# Side-chain swaps in a minibinder against SecB

The target is the protein-export chaperone SecB from Exiguobacterium.

Target sequence: MKKLKFGRYRVEQLTFNQEDDFYDEESIKISMGSHVELIDEESAVVSIICGLESEDEKFNLFIRVSGEFLVEDDDSTENITGITNEMLLRRNSISILFPYVRSAVSQVTSIGYNAPIVLPPINVLEFIDKSKEEEPEK

Starting binder sequence: DLERIRRLVRELRNAQTDEERIRIAEELIEAARPRIAGIIGPESSVEAYYEAKNALRAARKRVAAQ

Predicted structure:
Amino acid sequence: MKKLKFGRYRVEQLTFNQEDDFYDEESIKISMGSHVELIDEESAVVSIICGLESEDEKFNLFIRVSGEFLVEDDDSTENITGITNEMLLRRNSISILFPYVRSAVSQVTSIGYNAPIVLPPINVLEFIDKSKEEEPEK
Amino acid sequence: DLERIRRLVRELRNAQTDEERIRIAEELIEAARPRIAGIIGPESSVEAYYEAKNALRAARKRVAAQ
């Protein structure tokens, strides 16, 4: 049976700037993307980036969070046809990692500010689809 | 397009003056922003957009402090 294991994660980059007269609600724009780098057939490093900015440029935040994922197969003879390592590594990984990104954004924005910013819920399949791009260097 | 974004990222990282950084960053923002649909976009476009925004802010602050 295939299982997706979440290893360690880290905040790889965090930039946060705010001026004194921040006005936060309707001026905040959010941009997000993700990337899955397959290391081999059973493992990947998955990253999610999130940028926030106000229209008046008095507030911005950029964060990159990455996580390590491994597919374990306890008994390959019991594995269900049609569930692949790539499906687990590309889809389920995002579902597991995104709450950590949401939590990190909320924690950072809660320090010394009126209210924390909570990332909106996402549709994981839509997030993956819209994050797709042509490979760099190819 | 994607190739223009990749070129501009390289130029931004190699820029030697803040005036160059401002010019390149503004161009990169314009190139990358349309590729972000609503709140989700390709990672390279989102990363390029925010790299340009950060470089622009920093360069403008350095110029203003002169």
């Amino acid at each position: 049976m295939k299982k997706l294991k979440f290893g360690r994660y880290r905040v790889e980059q965090l930039t946060f700037n705010q001026e004194d007269d921040f006005y936060d609600e309707e001026s905040i724009k959010i941009s997000m993307g993700s990337h899955v780098e397959l290391i081999d057939e059973e493992s990947a490093v998955v990253s999610i980036i999130c940028g926030l900015e106000s229209e008046d440029e008095k507030f911005n935040l950029f964060i990159r969070v990455s996580g390590e994922f491994l597919v374990e197969d306890d008994d390959s003879t019991e594995n269900i046809t049609g569930i692949t390592n790539e499906m687990l590594l590309r889809r389920n990984s995002i579902s597991i990692l995104f709450p950590y990104v949401r939590s990190a954004v909320s924690q950072v924005t809660s320090i010394g500010y009126n209210a924390p910013i909570v990332l909106p819920p996402i549709n994981v399949l839509e997030f993956i689809d819209k994050s797709k791009e042509e490979e760099p260097e190819k | 397009d994607l190739e223009r974004i990749r070129r501009l990222v390289r130029e931004l990282r190699n820029a030697q003056t803040d005036e160059e950084r401002i010019r390149i960053a503004e161009e990169l923002i314009e190139a990358a922003r349309p590729r972000i649909a609503g709140i989700i976009g390709p990672e390279s476009s989102v990363e390029a957009y925010y790299e340009a925004k950060n470089a622009l802010r920093a360069a403008r602050k350095r110029v203003a402090a002169q």

All structures and outcomes here are computed predictions, not laboratory measurements.

## Design 1: Glu47Leu + Tyr50Val

The starting binder is the first reference. On its third helix, Glu47 forms a salt bridge with target Arg64, while Tyr50 lies against target Gly51 and Phe62 and hydrogen-bonds to the Gly51 backbone. With Glu47Leu + Tyr50Val, predicted binding is essentially unchanged, and the reference stays.

Both new residues touch target Phe62, and Leu47 also meets target Ile49. Binder Lys53 loses its salt bridges, while binder Arg57 and Arg60 engage target Glu57. Gains may offset losses.

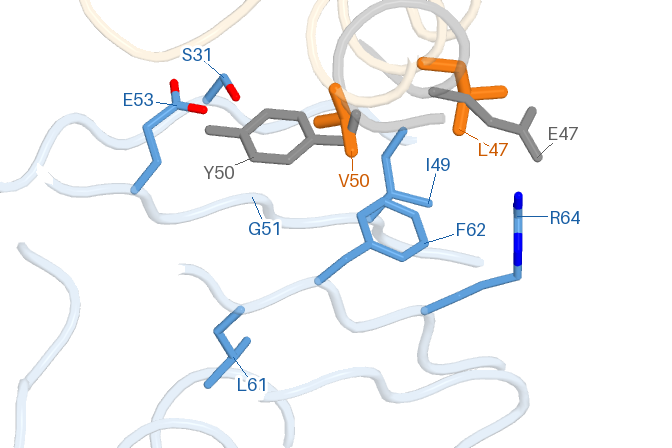
Glu47Leu + Tyr50Val, with old side chains in gray, new ones in orange, and target residues including Ile49, Phe62 and Arg64 in blue. Only one of the repeated predictions is pictured each time, with dashes for its possible hydrogen bonds; the description keeps to bonds found in a majority of the models.

## Design 2: Tyr50Lys + Arg60Thr

Tyr50Lys replaces the ring beside target Phe62, and Arg60Thr changes a third-helix residue with no consistent target partner. Predicted affinity is far lower.

The binder can no longer be placed reliably. A charge against a nonpolar surface is a plausible cause, but the two swaps are not separated.

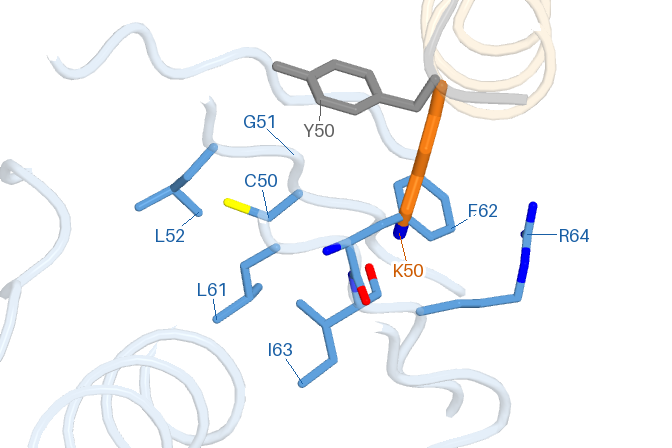
Tyr50Lys, overlaid on the reference's pose, near target Gly51, Leu52 and Phe62.

## Design 3: Glu47Ile

Glu47Ile removes the acid that pairs with target Arg64. This design is predicted to bind more weakly.

Its position on SecB is uncertain. The lost salt bridge may contribute, yet design 1 tolerates leucine here, so isoleucine's β-branched shape or its different neighbors could also matter.

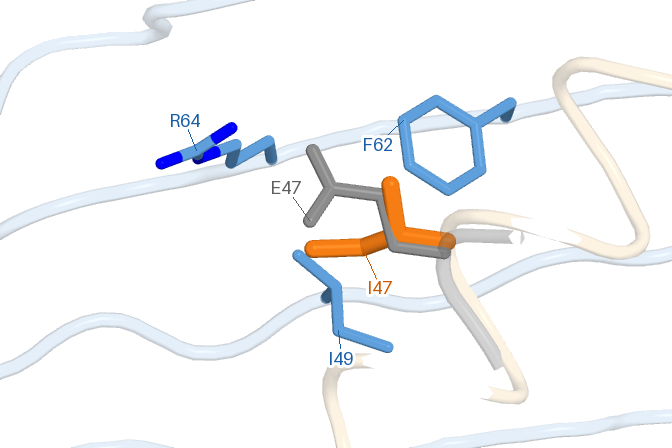
Glu47Ile beside target Ile49, Phe62 and Arg64.

## Design 4: Tyr50Gly

Tyr50Gly deletes the side chain covering target Gly51 and Phe62. Predicted binding is reduced.

No dependable arrangement of the complex emerges. Glycine probably leaves that surface uncovered, and its flexibility may loosen the helix.

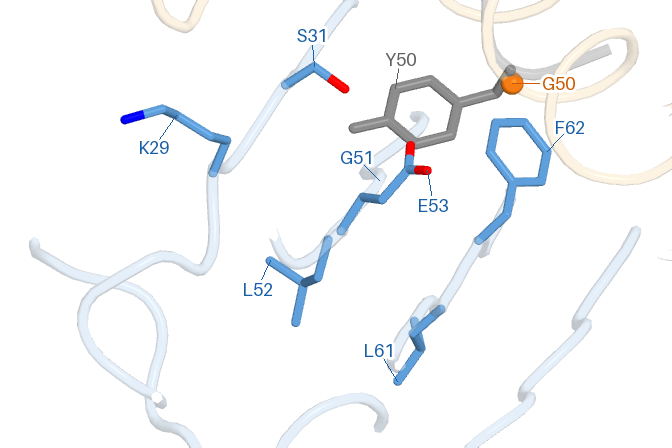
Tyr50Gly with target Ser31, Gly51 and Phe62.

## Design 5: Ile40Phe

Binder Ile40, in the loop before the third helix, touches Phe127 and Lys130 on a target helix. With Ile40Phe, predicted affinity is much higher, and this design becomes the reference.

Phe40 keeps both partners and adds target Met32, Ile122 and Glu126, while binder Tyr50 gains contact with target Leu52 and Glu53. The larger ring appears to fill a mostly nonpolar pocket between strand and helix.

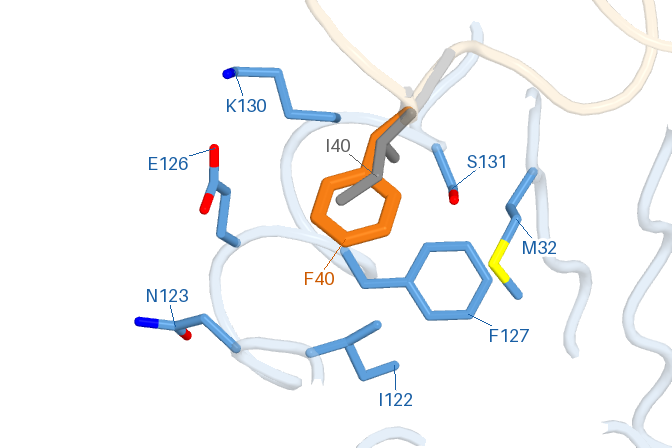
Ile40Phe among target Met32, Ile122, Glu126, Phe127 and Lys130.

## Design 6: Ile39Val + Ala58Leu

Binder loop residue Ile39 touches target Ile30 and shares a backbone hydrogen bond with target Met32. Ala58, on the third helix, has no regular target contact. With Ile39Val + Ala58Leu, the binder is predicted to bind more tightly, and both swaps join the reference.

Val39 keeps the same contacts, and Leu58 stays off the interface. Binder Arg57 now hydrogen-bonds to target Asn17, but neither swap's own contacts explain the gain.

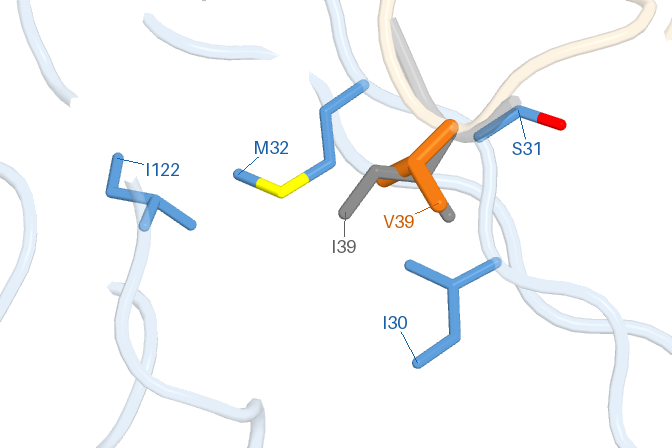
Ile39Val next to target Ile30 and Met32.

## Design 7: Ala37Glu + Val39Phe

In the binder's loop, Ala37 grazes target Lys29, and Val39 rests against target Ile30. Ala37Glu + Val39Phe leaves predicted binding about the same, so neither is kept.

Glu37 forms a salt bridge with target Lys130. Phe39 adds target Pro120 and retains the backbone bond to target Met32. Extra contacts need not help, perhaps because shedding water and immobilizing side chains also cost energy.

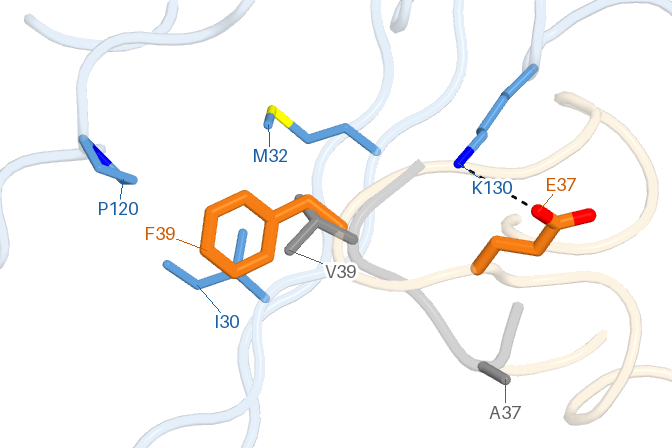
Ala37Glu + Val39Phe with target Ile30, Met32, Pro120 and Lys130.

## Design 8: Phe40Tyr + Ser44Asp

Phe40Tyr adds a hydroxyl to the ring in the pocket. Ser44Asp replaces a residue near the third helix's start that hydrogen-bonds to target Glu133. Together they lower predicted affinity.

Tyr40 keeps the pocket contacts and bonds to the backbone of target Asn123, while Asp44 loses serine's bonds and brings a like charge near Glu133. Either burying the hydroxyl or repulsion could be responsible.

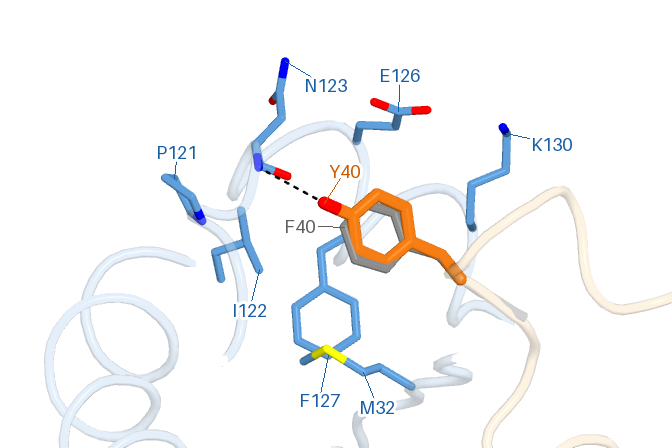
Phe40Tyr amid target Met32, Ile122, Asn123 and Phe127.

## Design 9: Lys53Arg

Binder Lys53, on the third helix, forms salt bridges with target Glu53 and Glu57. Lys53Arg reduces predicted binding.

Arg53 pairs with Glu53 alone. The charge is conserved, but arginine's broad, flat tip may fit less well between these acids.

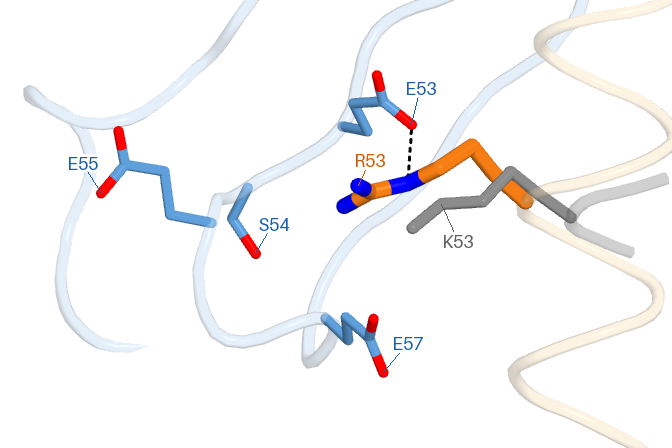
Lys53Arg near target Glu53 and Glu57.

## Design 10: Tyr50Ile

Binder Tyr50 now spans target Ser31, Gly51, Leu52, Glu53 and Phe62, hydrogen-bonding to Ser31 and the Gly51 backbone. The Tyr50Ile design is predicted to bind more weakly.

Ile50 touches only Gly51 and Phe62, although binder Arg60 gains a salt bridge with target Glu57. Lost reach and hydrogen bonding probably matter. In design 1, the accompanying Leu47 may compensate for a similar loss.

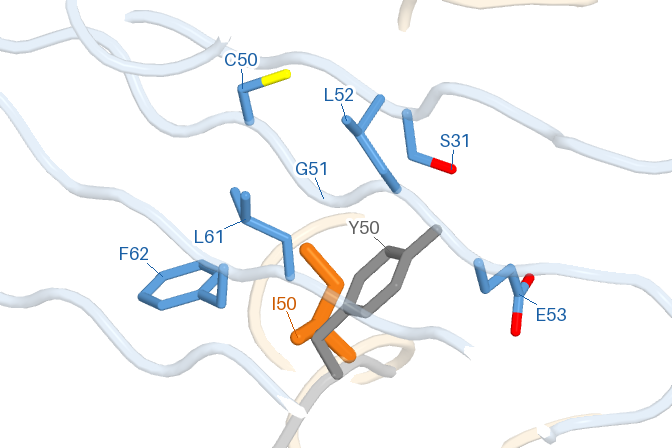
Tyr50Ile with target Ser31, Gly51, Leu52, Glu53 and Phe62.

## Design 11: Phe40Leu

Phe40Leu puts a smaller nonpolar side chain into the pocket bordered by target Met32, Ile122 and Phe127. Predicted affinity is sharply lower.

Leu40 keeps the other pocket contacts but misses Ile122, as the original isoleucine does. This suggests that the pocket needs filling, and hydrophobicity alone is insufficient.

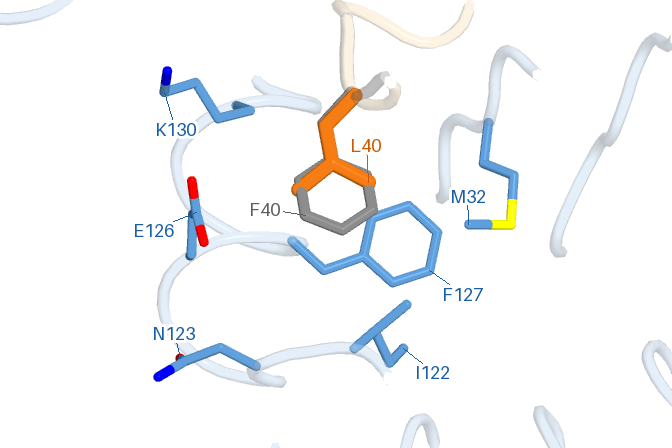
Phe40Leu among target Met32, Ile122 and Phe127.

## Design 12: Glu43Asp

Binder Glu43 opens the third helix, lying against target His35 and Ile49 and pairing with target Arg64. Glu43Asp shortens it by one methylene group, and predicted binding is greatly reduced.

The modelled placement becomes unreliable. Aspartate may be too short to cover that surface and reach Arg64.

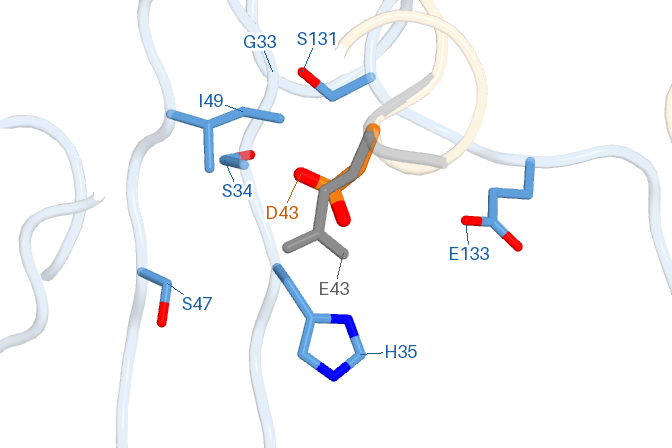
Glu43Asp near target Ser34, His35 and Ile49.

## Design 13: Pro42Val

Binder Pro42 ends the loop and touches target Glu133. With Pro42Val, predicted affinity is lower.

Val42 meets target Lys132 and Glu133 and forms a backbone hydrogen bond with target Lys130, but binder Ser44 loses its backbone bond to Glu133. Proline's rigidity may hold this turn in a favorable shape.

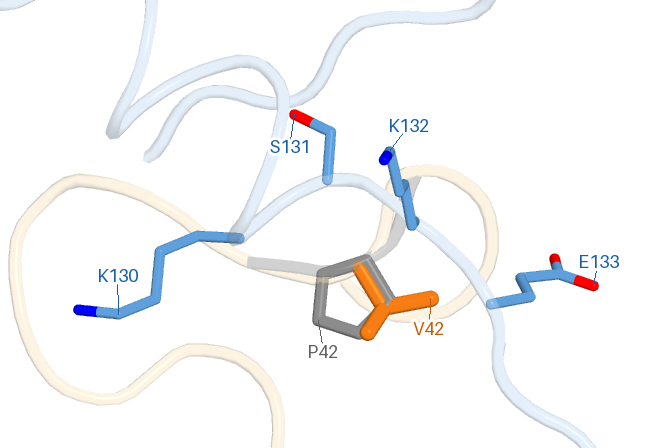
Pro42Val beside target Lys130, Lys132 and Glu133.

## Design 14: Ala37Pro + Phe40Asp

Ala37Pro constrains the loop where it brushes target Lys29, and Phe40Asp exchanges the pocket ring for a short acid. The design is predicted to bind far more weakly.

Its contacts cannot be assigned with confidence. Aspartate probably suits the nonpolar pocket poorly, though proline could also distort the loop.

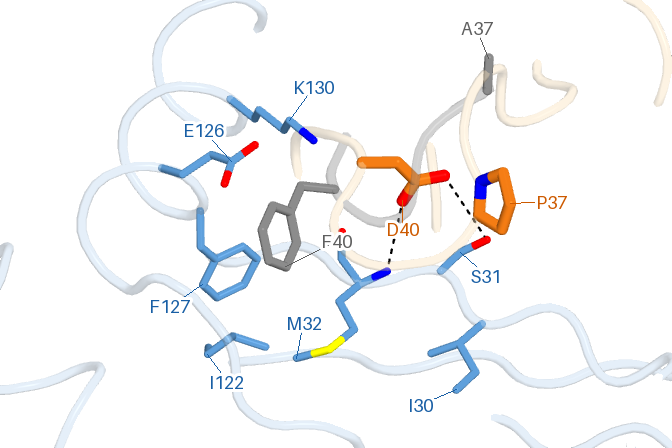
Ala37Pro + Phe40Asp with target Met32, Ile122, Phe127 and Lys130.

## Design 15: Arg57Phe

Binder Arg57, far along the third helix, touches and hydrogen-bonds to target Asn17. Arg57Phe greatly improves predicted binding and gives the new reference.

Phe57 lies across target Asn17, Gln18 and Glu19. Binder Asn54 now bonds to Asn17 and touches target Thr15. The flat ring likely covers this strand better, since even polar residues offer backbone and carbon atoms for packing.

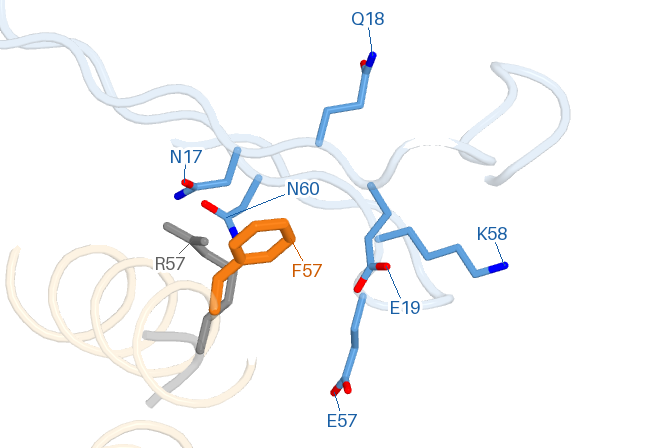
Arg57Phe alongside target Asn17, Gln18 and Glu19.

## Design 16: Ser44Asp

Ser44Asp, now alone, replaces the serine whose backbone and hydroxyl both bond to target Glu133. Predicted affinity holds roughly level, and the reference stays.

Asp44 keeps the backbone bond and touches Glu133 despite their like charges. The serine hydroxyl thus seems dispensable. That points toward Phe40Tyr as the liability in design 8, although the references differ.

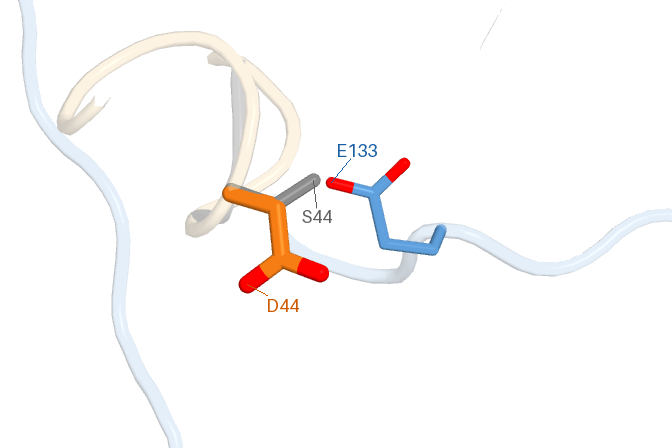
Ser44Asp next to target Glu133.

## Design 17: Arg35Glu + Glu43Tyr

Arg35, on the binder's second helix, only skims target Glu133 and Glu134. Binder Glu43 contacts target His35, Ile49 and Arg64, and its backbone bonds to target Ser131 and Glu133. After Arg35Glu + Glu43Tyr, predicted binding is little changed, and neither is carried forward.

Glu35 finds no lasting partner. Tyr43 spreads over target Gly33, Ser34, His35, Ser47 and Ile49 and hydrogen-bonds to Arg64. Taken with Glu43Asp, this hints that reach matters more than charge here, though the paired swap limits the inference.

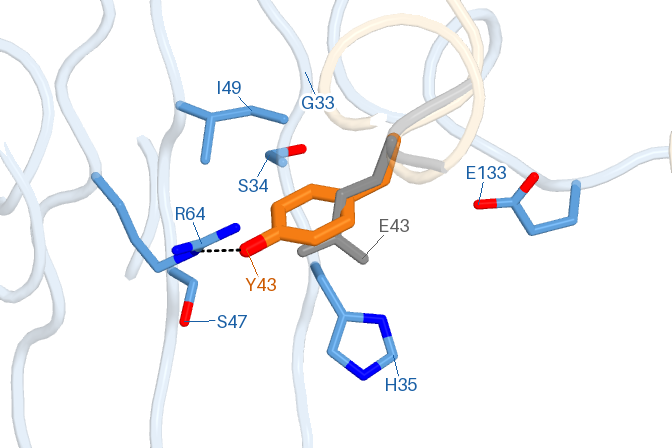
Glu43Tyr with target Gly33, Ser34, His35, Ile49 and Arg64.

## The final design: Ile39Val + Ile40Phe + Arg57Phe + Ala58Leu

Design 15 ranks best overall, with far higher predicted affinity than the start and a confidently modelled interface.

Final sequence: DLERIRRLVRELRNAQTDEERIRIAEELIEAARPRIAGVFGPESSVEAYYEAKNALFLARKRVAAQ

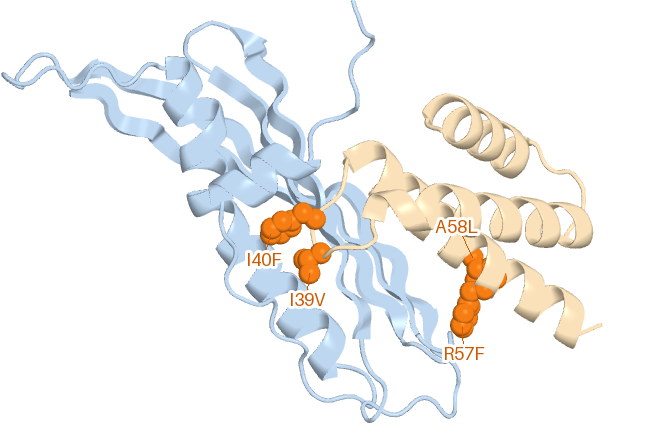
The final complex, with SecB in pale blue, the binder in pale orange, and side chains that differ from the start as orange spheres.

## What SecB wants from a binder

The predictions favor phenylalanine at binder positions 40 and 57, the first filling the pocket around target Met32, Ile122 and Phe127, the second covering target Asn17 to Glu19. At position 40, smaller aliphatic residues fare much worse, and designs carrying tyrosine or aspartate also lose ground.

Between these anchors, they favor Pro42 at the binder's turn, a long side chain at 43 that can bond to target Arg64, Glu47 beside that same arginine, Tyr50 over target Gly51 and Phe62, and Lys53 between target Glu53 and Glu57. The backbones of binder residues 39 and 41 pair with target Met32, while the side chains at 39 and 44 appear more forgiving.

The predictions argue against shortening binder residue 43, against removing the Tyr50 ring or Glu47 acid without compensation, and against assuming that a swap is harmless because it preserves charge.